# An antibody Fv against a TrmB-type domain

The target is a protein containing a TrmB transcription regulator N-terminal domain, from the bacterial candidate phyla. The binding site spans a helix end and the loop after it, together with neighbouring β-strands. The binder is an antibody Fv with a heavy chain (HC) and a light chain (LC). Nothing here rests on experiment: structures and binding outcomes alike are computed predictions.

Target sequence: MTDRKIVTQLIKFGFTVPQAKLYLAGLKLGPELMARLSRQSSVRRTTAYYIMKELMRRGFFSMRKVGKRSYYIATNGKELFKMIRRREKLIKKLLPLLNKLK

Starting Fv: VH: QVQLQQSGAELMKPGASVKISCKATGYTSRSYIMEWVKQRPGHGLEWIGEILPHRGASHYNEKFKGKATFTADKSSNTAYMQLSSLTSEDSAVYYCARQPFYPKSGEYYWGQGTSVTVSS VL: DIKMTQSPSSMYASLGERVTITCKASQDINNKVNWFQQKPGKSPKTLIYRASNLADGVPSRFSGSGSGQDYSLTISSLEYEDMGIYYCLQDHSSDRTFGSGTKLEIK

Co-folded model of the target and the binder:
Amino acid sequence: MTDRKIVTQLIKFGFTVPQAKLYLAGLKLGPELMARLSRQSSVRRTTAYYIMKELMRRGFFSMRKVGKRSYYIATNGKELFKMIRRREKLIKKLLPLLNKLK
Amino acid sequence: QVQLQQSGAELMKPGASVKISCKATGYTSRSYIMEWVKQRPGHGLEWIGEILPHRGASHYNEKFKGKATFTADKSSNTAYMQLSSLTSEDSAVYYCARQPFYPKSGEYYWGQGTSVTVSS
Amino acid sequence: DIKMTQSPSSMYASLGERVTITCKASQDINNKVNWFQQKPGKSPKTLIYRASNLADGVPSRFSGSGSGQDYSLTISSLEYEDMGIYYCLQDHSSDRTFGSGTKLEIK
């Protein structure tokens, strides 16, 4: 499956184009510095920092400092699937309460 | 299931060096930090430092700079810690511990420990 | 270095009792605290991460709370298997630091 096809599927999943490109770069590179992620994804560095905040909040990236450098890590597919299953379980618990709000 | 298997106990003489291995099995992700922890009897847990094996980046507690050196072999999923110029104060149980980078599962997995005894 | 002041250093408690162990950081650590249990002769086991998240497979009687500089681990109803030493760890700074430990013994 080509990068273009993968980006298209990520957009259908709910990413913007820059988010999909940055996430795909993260999956390919593994833990990495923002400068390299920006180059690999062709997302300008200022934009990459901005959207990274949102991607981390949504659980698609994490960051760890090792010494003075910050490494960004894309959530791999197995861990992403676990995250989705936990959200499914939460919705199942919440649904009876929501149905009472009519 | 992730398991961390450490090398066996070491009896060492003062001034020698020792290299402890920590092999990860049951998990093949390159997205992890390997951390090293010292536990002397009666002294609790002391953080030595960490390595990001995928990039080789390391960070050491100032107290252990010059004492500990971290390396990793990505092909075998094995991290190493070398302790140099051993003294009796280096006698301890040493743990490796692994922290994944995922935001919702910041769990640590621990090795079984490696006892190092430095005799007079 | 961020100092983690853990209290108490040791305690006795009865089965079914509510137990609370505290850690105070020397600065705000933004909930970047982990709690571990170490049973005699065993390696540490993760109980809580990021102040309040229960690790997989850990009984629901364990909980974590706090913010800023002040954090707590609570066991709602003590069981025999909970005996051991408990440690907090901050991972806010690059130089992680452990609390000194709390030895929990059952009467």

Numbering is sequential along each chain rather than following an antibody scheme. Binder residues carry HC or LC, and unlabelled residues belong to the target.

In the starting model, CDR-H1 and CDR-H2 meet the stretch from Leu27 to Glu32, where HC Arg30, HC His54 and HC Arg55 hydrogen-bond to the backbone. HC Leu52 rests against Pro31 and Tyr71. On the strands, Arg64 forms salt bridges with HC Glu35 and HC Glu50 and a hydrogen bond with HC Gln99, while LC Arg96 lies nearby. CDR-H3 covers Ile73 and reaches Glu79. Each variant is built on the running best and compared with it.

## CDR-H2 and CDR-H3 along the strands

HC S58T, in CDR-H2, is expected to help. Serine and threonine both only graze Val66, so the added methyl group has no obvious role in packing. The gains appear in CDR-H3, where HC Tyr102 now lies against Ile73 and hydrogen-bonds to the Ala74 backbone. A β-branched residue might steady the local backbone, but the contacts do not explain so distant an effect. This variant becomes the running best.

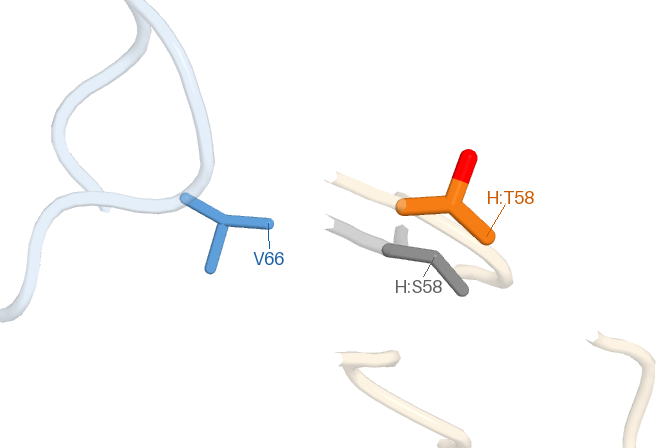
HC S58T near Val66, with the old side chain in gray, the new one in orange and the target in blue. Only one of the repeated predictions is pictured each time, with dashes for its possible hydrogen bonds; a bond that most other predictions lack is treated as absent in the text.

For HC Y102P, in CDR-H3, the predicted effect is negative. The tyrosine packs against Ile73, Thr75 and Glu79 and hydrogen-bonds to Asn76 and the Ala74 backbone. Proline, shorter and without a hydroxyl, keeps only the Glu79 contact. HC Arg55 gains packing on Glu32 but loses its backbone bonds to Leu29 and Pro31, and HC Arg30 loses its bond to Leu27. With HC Phe101 next door, proline seems to give up these contacts for little in return.

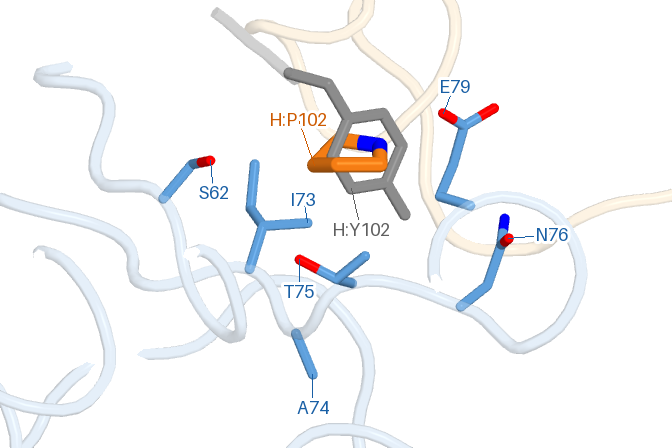
HC Y102P with Ser62, Ile73, Ala74, Thr75, Asn76 and Glu79.

HC F101L, one position earlier, leaves predicted binding about the same. Leucine retains the phenylalanine's packing on Arg64 and Ile73, gives up Pro31, and hydrogen-bonds through its backbone to Ser62. Elsewhere, HC Tyr27 bonds to Asn76 and HC Pro103 meets Gly59, while HC Tyr102 releases Ala74. A smaller hydrophobic side chain appears sufficient here, but the running best is unchanged.

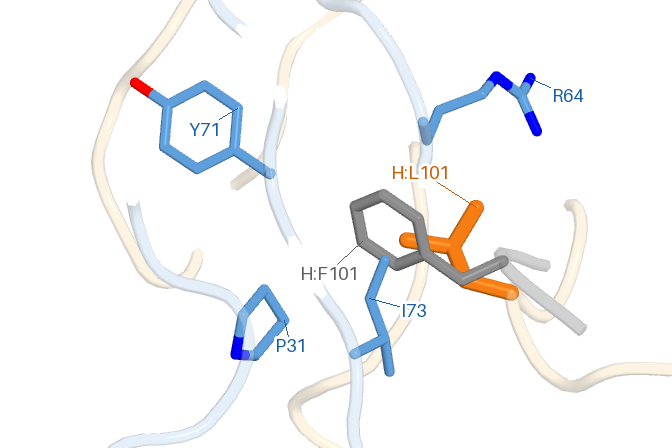
HC F101L with Pro31, Arg64, Tyr71 and Ile73.

## CDR-H1 and the middle of CDR-H3

The variant combining HC R30I in CDR-H1 with HC K104E in CDR-H3 is predicted to bind more weakly. HC Arg30 hydrogen-bonds to the Leu27 backbone at the helix end, where exposed carbonyls suit a positively charged donor. Isoleucine cannot make that bond and merely brushes Gly30 and Pro31. At HC 104, lysine hardly reaches Arg86, whereas glutamate forms a salt bridge with it and packs against both it and Met83. The lost backbone bond may outweigh this gain, although the substitutions are not separated.

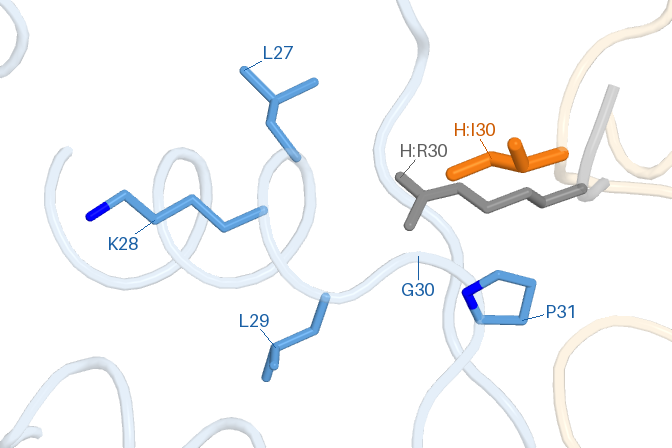
HC R30I beside the stretch from Leu27 to Pro31.

HC R30P together with HC P103F is expected to hurt. Proline at HC 30 loses the Leu27 bond and finds no lasting contact. In CDR-H3, phenylalanine exchanges the packing of HC Pro103 on Ser62 for a backbone hydrogen bond to the same residue. LC Arg96 now presses against Arg64, HC Arg55 loses its Pro31 bond, and HC Tyr102 leaves Ile73 and Ala74. Adding or removing a proline can reshape a loop, so either substitution could be responsible.

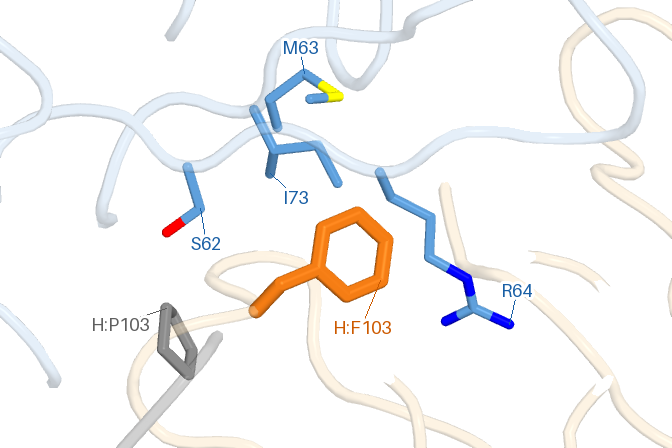
HC P103F with Ser62, Met63, Arg64 and Ile73.

With HC R30T and HC Y102F, the Fv is less likely to bind, by the model. Threonine can donate a hydrogen bond but is probably too short to reach Leu27, and it makes no stable contact. Phenylalanine at HC 102 still packs on Thr75 and Glu79, but loses Ile73 and, lacking the hydroxyl, the bonds to Ala74 and Asn76. Both sites shed polar contacts, and the cost cannot be divided between them.

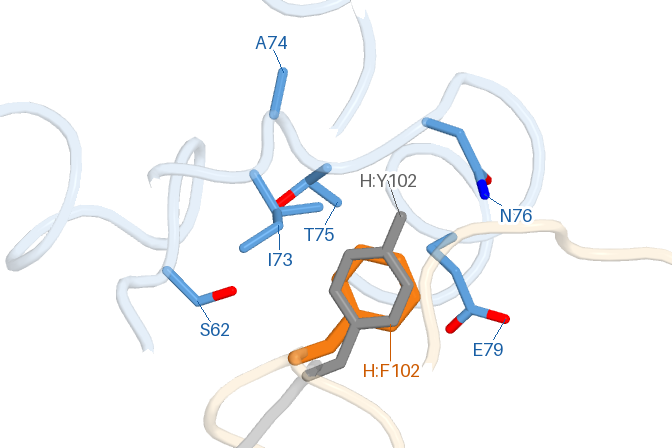
HC Y102F with Ser62, Ile73, Ala74, Thr75, Asn76 and Glu79.

HC P103N alone has a negative predicted effect. The proline sits against Ser62, whereas asparagine only skims Arg86. HC Tyr102 again loses Ile73 and Ala74, and LC Ser94 loses its bond to the Gly67 backbone. Since HC Tyr102 slips with both replacements of HC Pro103, the rigid ring probably helps position this part of CDR-H3.

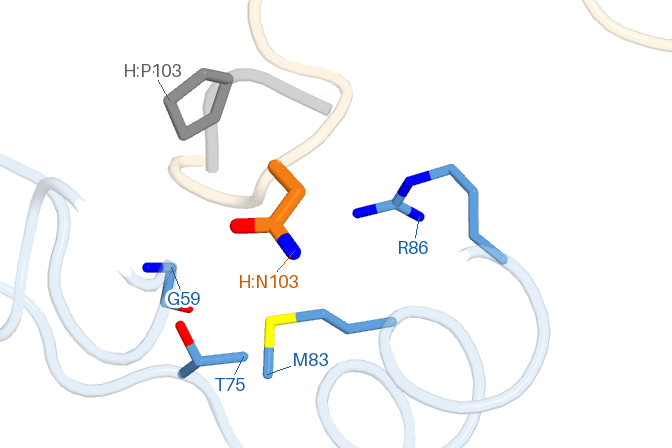
HC P103N with Gly59, Thr75, Met83 and Arg86, the old binder overlaid on the new pose.

## Around Pro31 and Tyr71

HC L52Y, in CDR-H2, is predicted to weaken binding. Tyrosine preserves the leucine's packing on Pro31 and Tyr71 and adds a hydrogen bond to the Pro31 backbone, while HC Ile33 gains contact with Val66. However, HC His54 loses its Leu29 bond and its packing on Pro31, and HC Arg30 loses Leu27. The larger ring plausibly displaces its neighbours, so a side chain can gain a bond while the interface as a whole suffers.

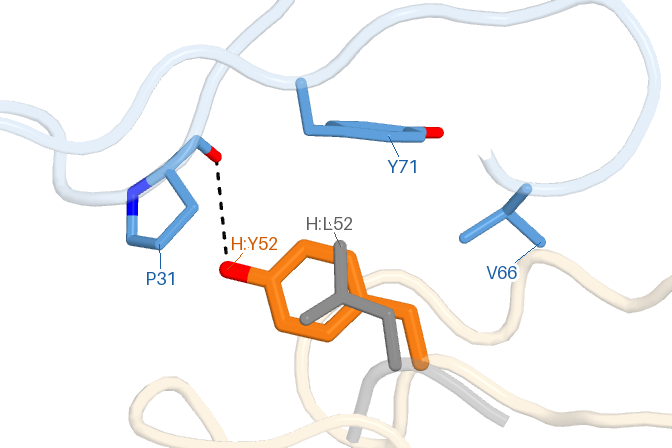
HC L52Y with Pro31, Val66 and Tyr71.

HC L52F paired with LC S94T, in CDR-L3, is expected to hurt badly. Beforehand, HC Leu52 packs on Pro31 and Tyr71, and LC Ser94 bonds to the Gly67 backbone. The variant cannot be placed on the target with confidence, so its contacts offer no explanation. Crowding by an aromatic ring would agree with the tyrosine result, but the LC substitution may also contribute.

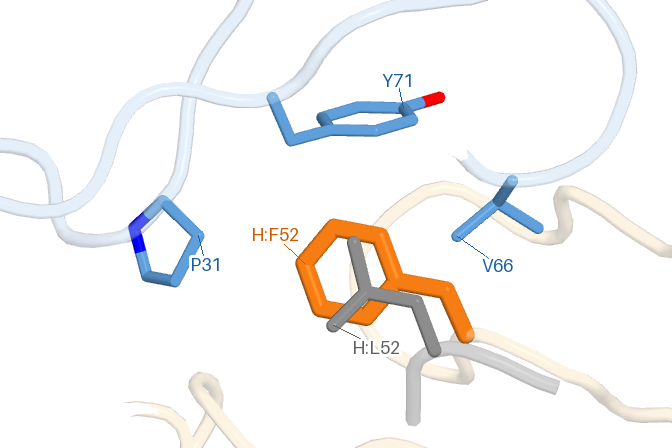
HC L52F with Pro31, Val66 and Tyr71.

The predicted effect of HC L52W with HC T58F is negative. Tryptophan packs on Pro31 and Tyr71 as leucine does, and phenylalanine at HC 58 stays as marginal to Val66 as threonine. HC Gln99 adds a backbone hydrogen bond to Arg64, but HC Arg30 and HC His54 lose the same contacts as with HC L52Y. That repetition suggests bulk at HC 52 is the difficulty, though removing HC Thr58 may matter too.

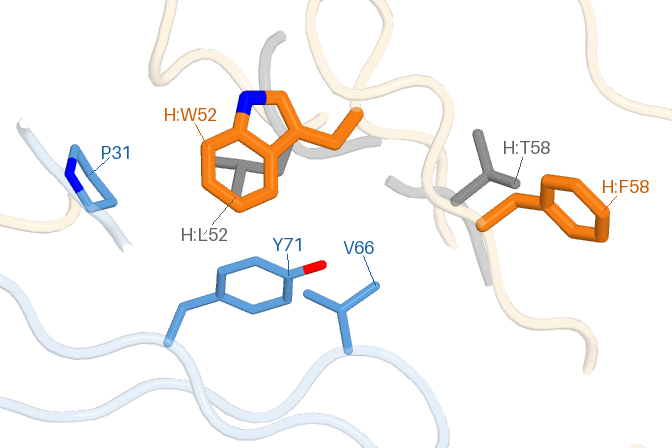
HC L52W and HC T58F with Pro31, Val66 and Tyr71.

HC S31I, in CDR-H1, makes binding less likely by the model. Serine lightly touches Pro31 and Ile73, and isoleucine packs properly on Pro31. Yet HC Leu52 loses its own Pro31 contact, and the bonds from HC Arg30 to Leu27 and HC Tyr102 to Ala74 disappear. A β-branched hydrophobic side chain may compete with HC Leu52 for this small surface.

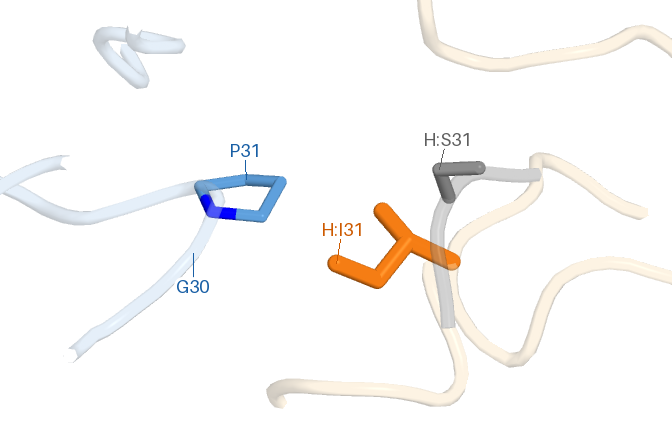
HC S31I with Gly30 and Pro31, the old binder overlaid on the new pose.

## CDR-H3 and the Leu27 to Glu32 stretch

HC F101L combined with HC Y102P is predicted to bind more tightly. HC Leu101 keeps Arg64 and Ile73 while releasing Pro31. HC Pro102 gives up the tyrosine's hydrogen bonds and packing, and only grazes Ser62 and Ile73. HC Lys104 now packs against Glu79 and forms a salt bridge with it, although HC Arg55 loses its Pro31 bond.

Separately, the leucine is neutral and the proline unfavourable in the predictions, so the benefit belongs to the pair. Perhaps the smaller leucine lets a loop with consecutive prolines settle into a different shape. Both substitutions join HC S58T in the running best.

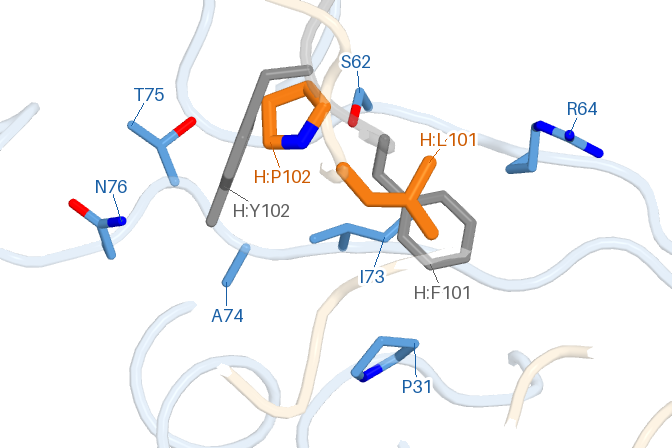
HC F101L and HC Y102P with Pro31, Ser62, Arg64 and Ile73 through Asn76.

HC L52M with HC P102L is expected to hurt. Methionine covers Pro31 and Tyr71 as leucine does, and HC Arg55 regains its Pro31 bond. Leucine at HC 102 trades the proline's faint contacts with Ser62 and Ile73 for packing on Glu79, while HC Lys104 loses its packing and salt bridge there. Removing the proline may relax the new loop shape, but the more flexible methionine could also carry a cost.

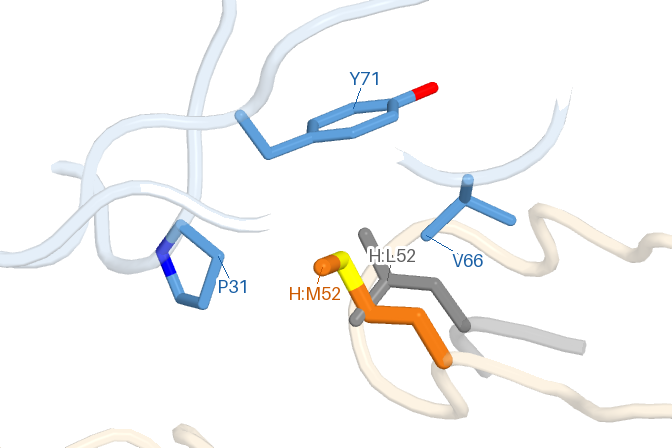
HC L52M with Pro31, Val66 and Tyr71.

The variant carrying HC R30L and HC R55K is predicted to bind much more weakly. In the running best, HC Arg30 bonds to the backbone of Leu27 and Lys28, and leucine has no lasting contact in its place. Lysine at HC 55, in CDR-H2, keeps the Glu32 salt bridge and Tyr71 packing and is no longer close to the like-charged Arg36, but loses the Leu29 backbone bond. HC Gln99 also releases Arg64. The helix end probably needs the reach and hydrogen-bonding geometry of arginine, though neither substitution is tested alone.

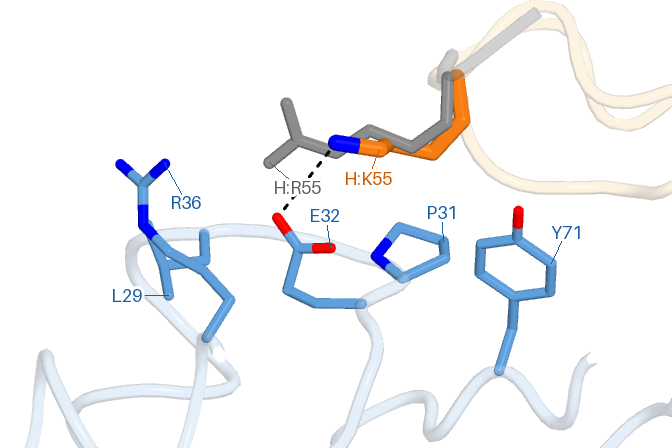
HC R55K with Leu29, Pro31, Glu32, Arg36 and Tyr71.

For HC R30F and HC I33V, both in CDR-H1, the predicted effect is negative. Phenylalanine loses the Leu27 and Lys28 bonds and makes no consistent contact. Valine still packs on Arg64 as isoleucine does, and HC Arg55 recovers its Pro31 bond. The missing arginine is the likelier cause, in keeping with the other HC 30 variants.

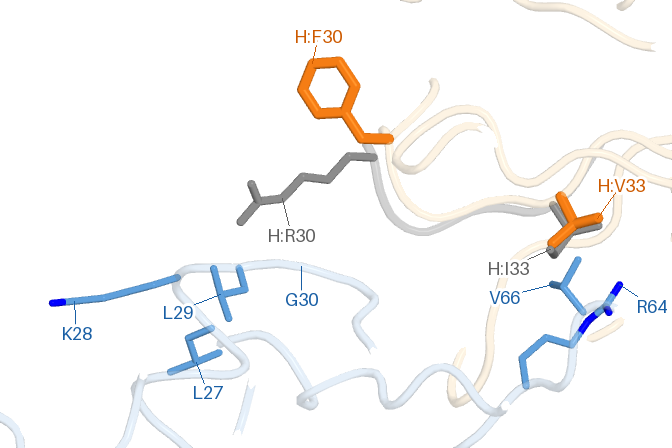
HC R30F and HC I33V with Leu27 through Gly30, Arg64 and Val66.

## CDR-L3 with the heavy-chain loops

HC S31N together with LC R96Y is expected to help. Asparagine in CDR-H1 extends the serine's packing on Pro31 to Ile73. In CDR-L3, tyrosine replaces a positive charge near Arg64 with a hydrogen bond to it. HC Arg55 regains its Pro31 bond and HC Pro102 settles on Ser62, while HC Lys104 leaves Glu79. Relief of charge repulsion is a plausible reason, and asparagine may fit more easily than isoleucine at HC 31, but neither substitution can take sole credit. Both enter the running best.

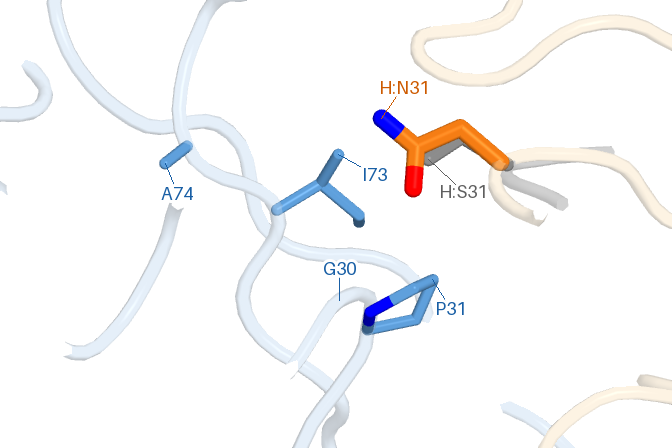
HC S31N with Gly30, Pro31, Ile73 and Ala74.

HC K104E with LC S94T makes no appreciable predicted difference. In this background, neither the CDR-H3 position nor the CDR-L3 position holds a steady target contact before or after substitution, which probably explains why even a charge reversal is tolerated. The running best stays as it is.

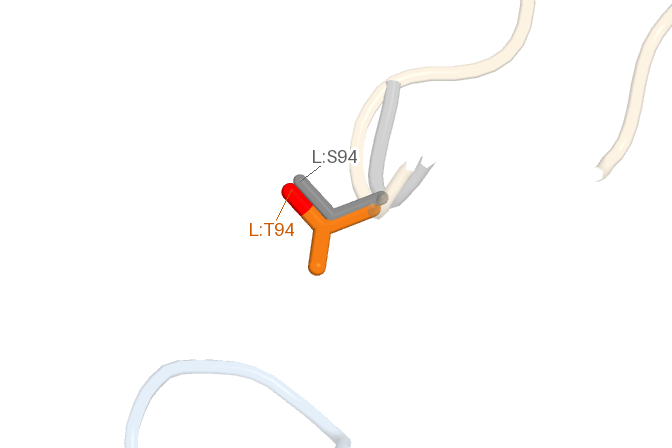
LC S94T, with no target residue close enough to be drawn.

## The whole interface

The best design carries HC S31N, S58T, F101L and Y102P, plus LC R96Y. It is predicted to bind far more tightly than the starting Fv, although its modelled interface is only moderately confident.

Final Fv: VH: QVQLQQSGAELMKPGASVKISCKATGYTSRNYIMEWVKQRPGHGLEWIGEILPHRGATHYNEKFKGKATFTADKSSNTAYMQLSSLTSEDSAVYYCARQPLPPKSGEYYWGQGTSVTVSS VL: DIKMTQSPSSMYASLGERVTITCKASQDINNKVNWFQQKPGKSPKTLIYRASNLADGVPSRFSGSGSGQDYSLTISSLEYEDMGIYYCLQDHSSDYTFGSGTKLEIK

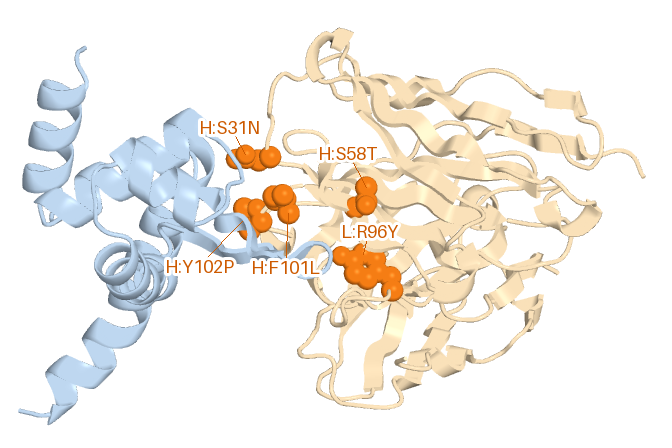
The final complex, with the target in pale blue, the binder in pale orange and the side chains that differ from the start as orange spheres.

## What this target wants from a binder

At Leu27 to Glu32, the predictions favor long hydrogen-bond donors that reach the backbone: HC Arg30 and HC Arg55, supported by HC His54, with HC Arg55 also pairing with Glu32. Every variant replacing HC Arg30 fares worse, though each carries a second substitution. Against Pro31 and Tyr71 they favor leucine at HC 52, with a modest polar residue nearby at HC 31 and threonine at HC 58.

Around Arg64, the favored design offers the carboxylates of HC Glu35 and HC Glu50, neutral polar partners in HC Gln99 and LC Tyr96, and packing from HC Ile33 and HC Leu101. The acidic pair is never varied, so its importance is inferred from contacts. Over Ser62 and Ile73, the predictions favor HC Leu101 and HC Pro102 together, with HC Pro103 retained.

They argue against aromatic bulk at HC 52, isoleucine at HC 31, proline at HC 102 beside HC Phe101, and probably a positive charge next to Arg64. Above all, they disfavor local gains that cost the backbone hydrogen bonds at the helix end.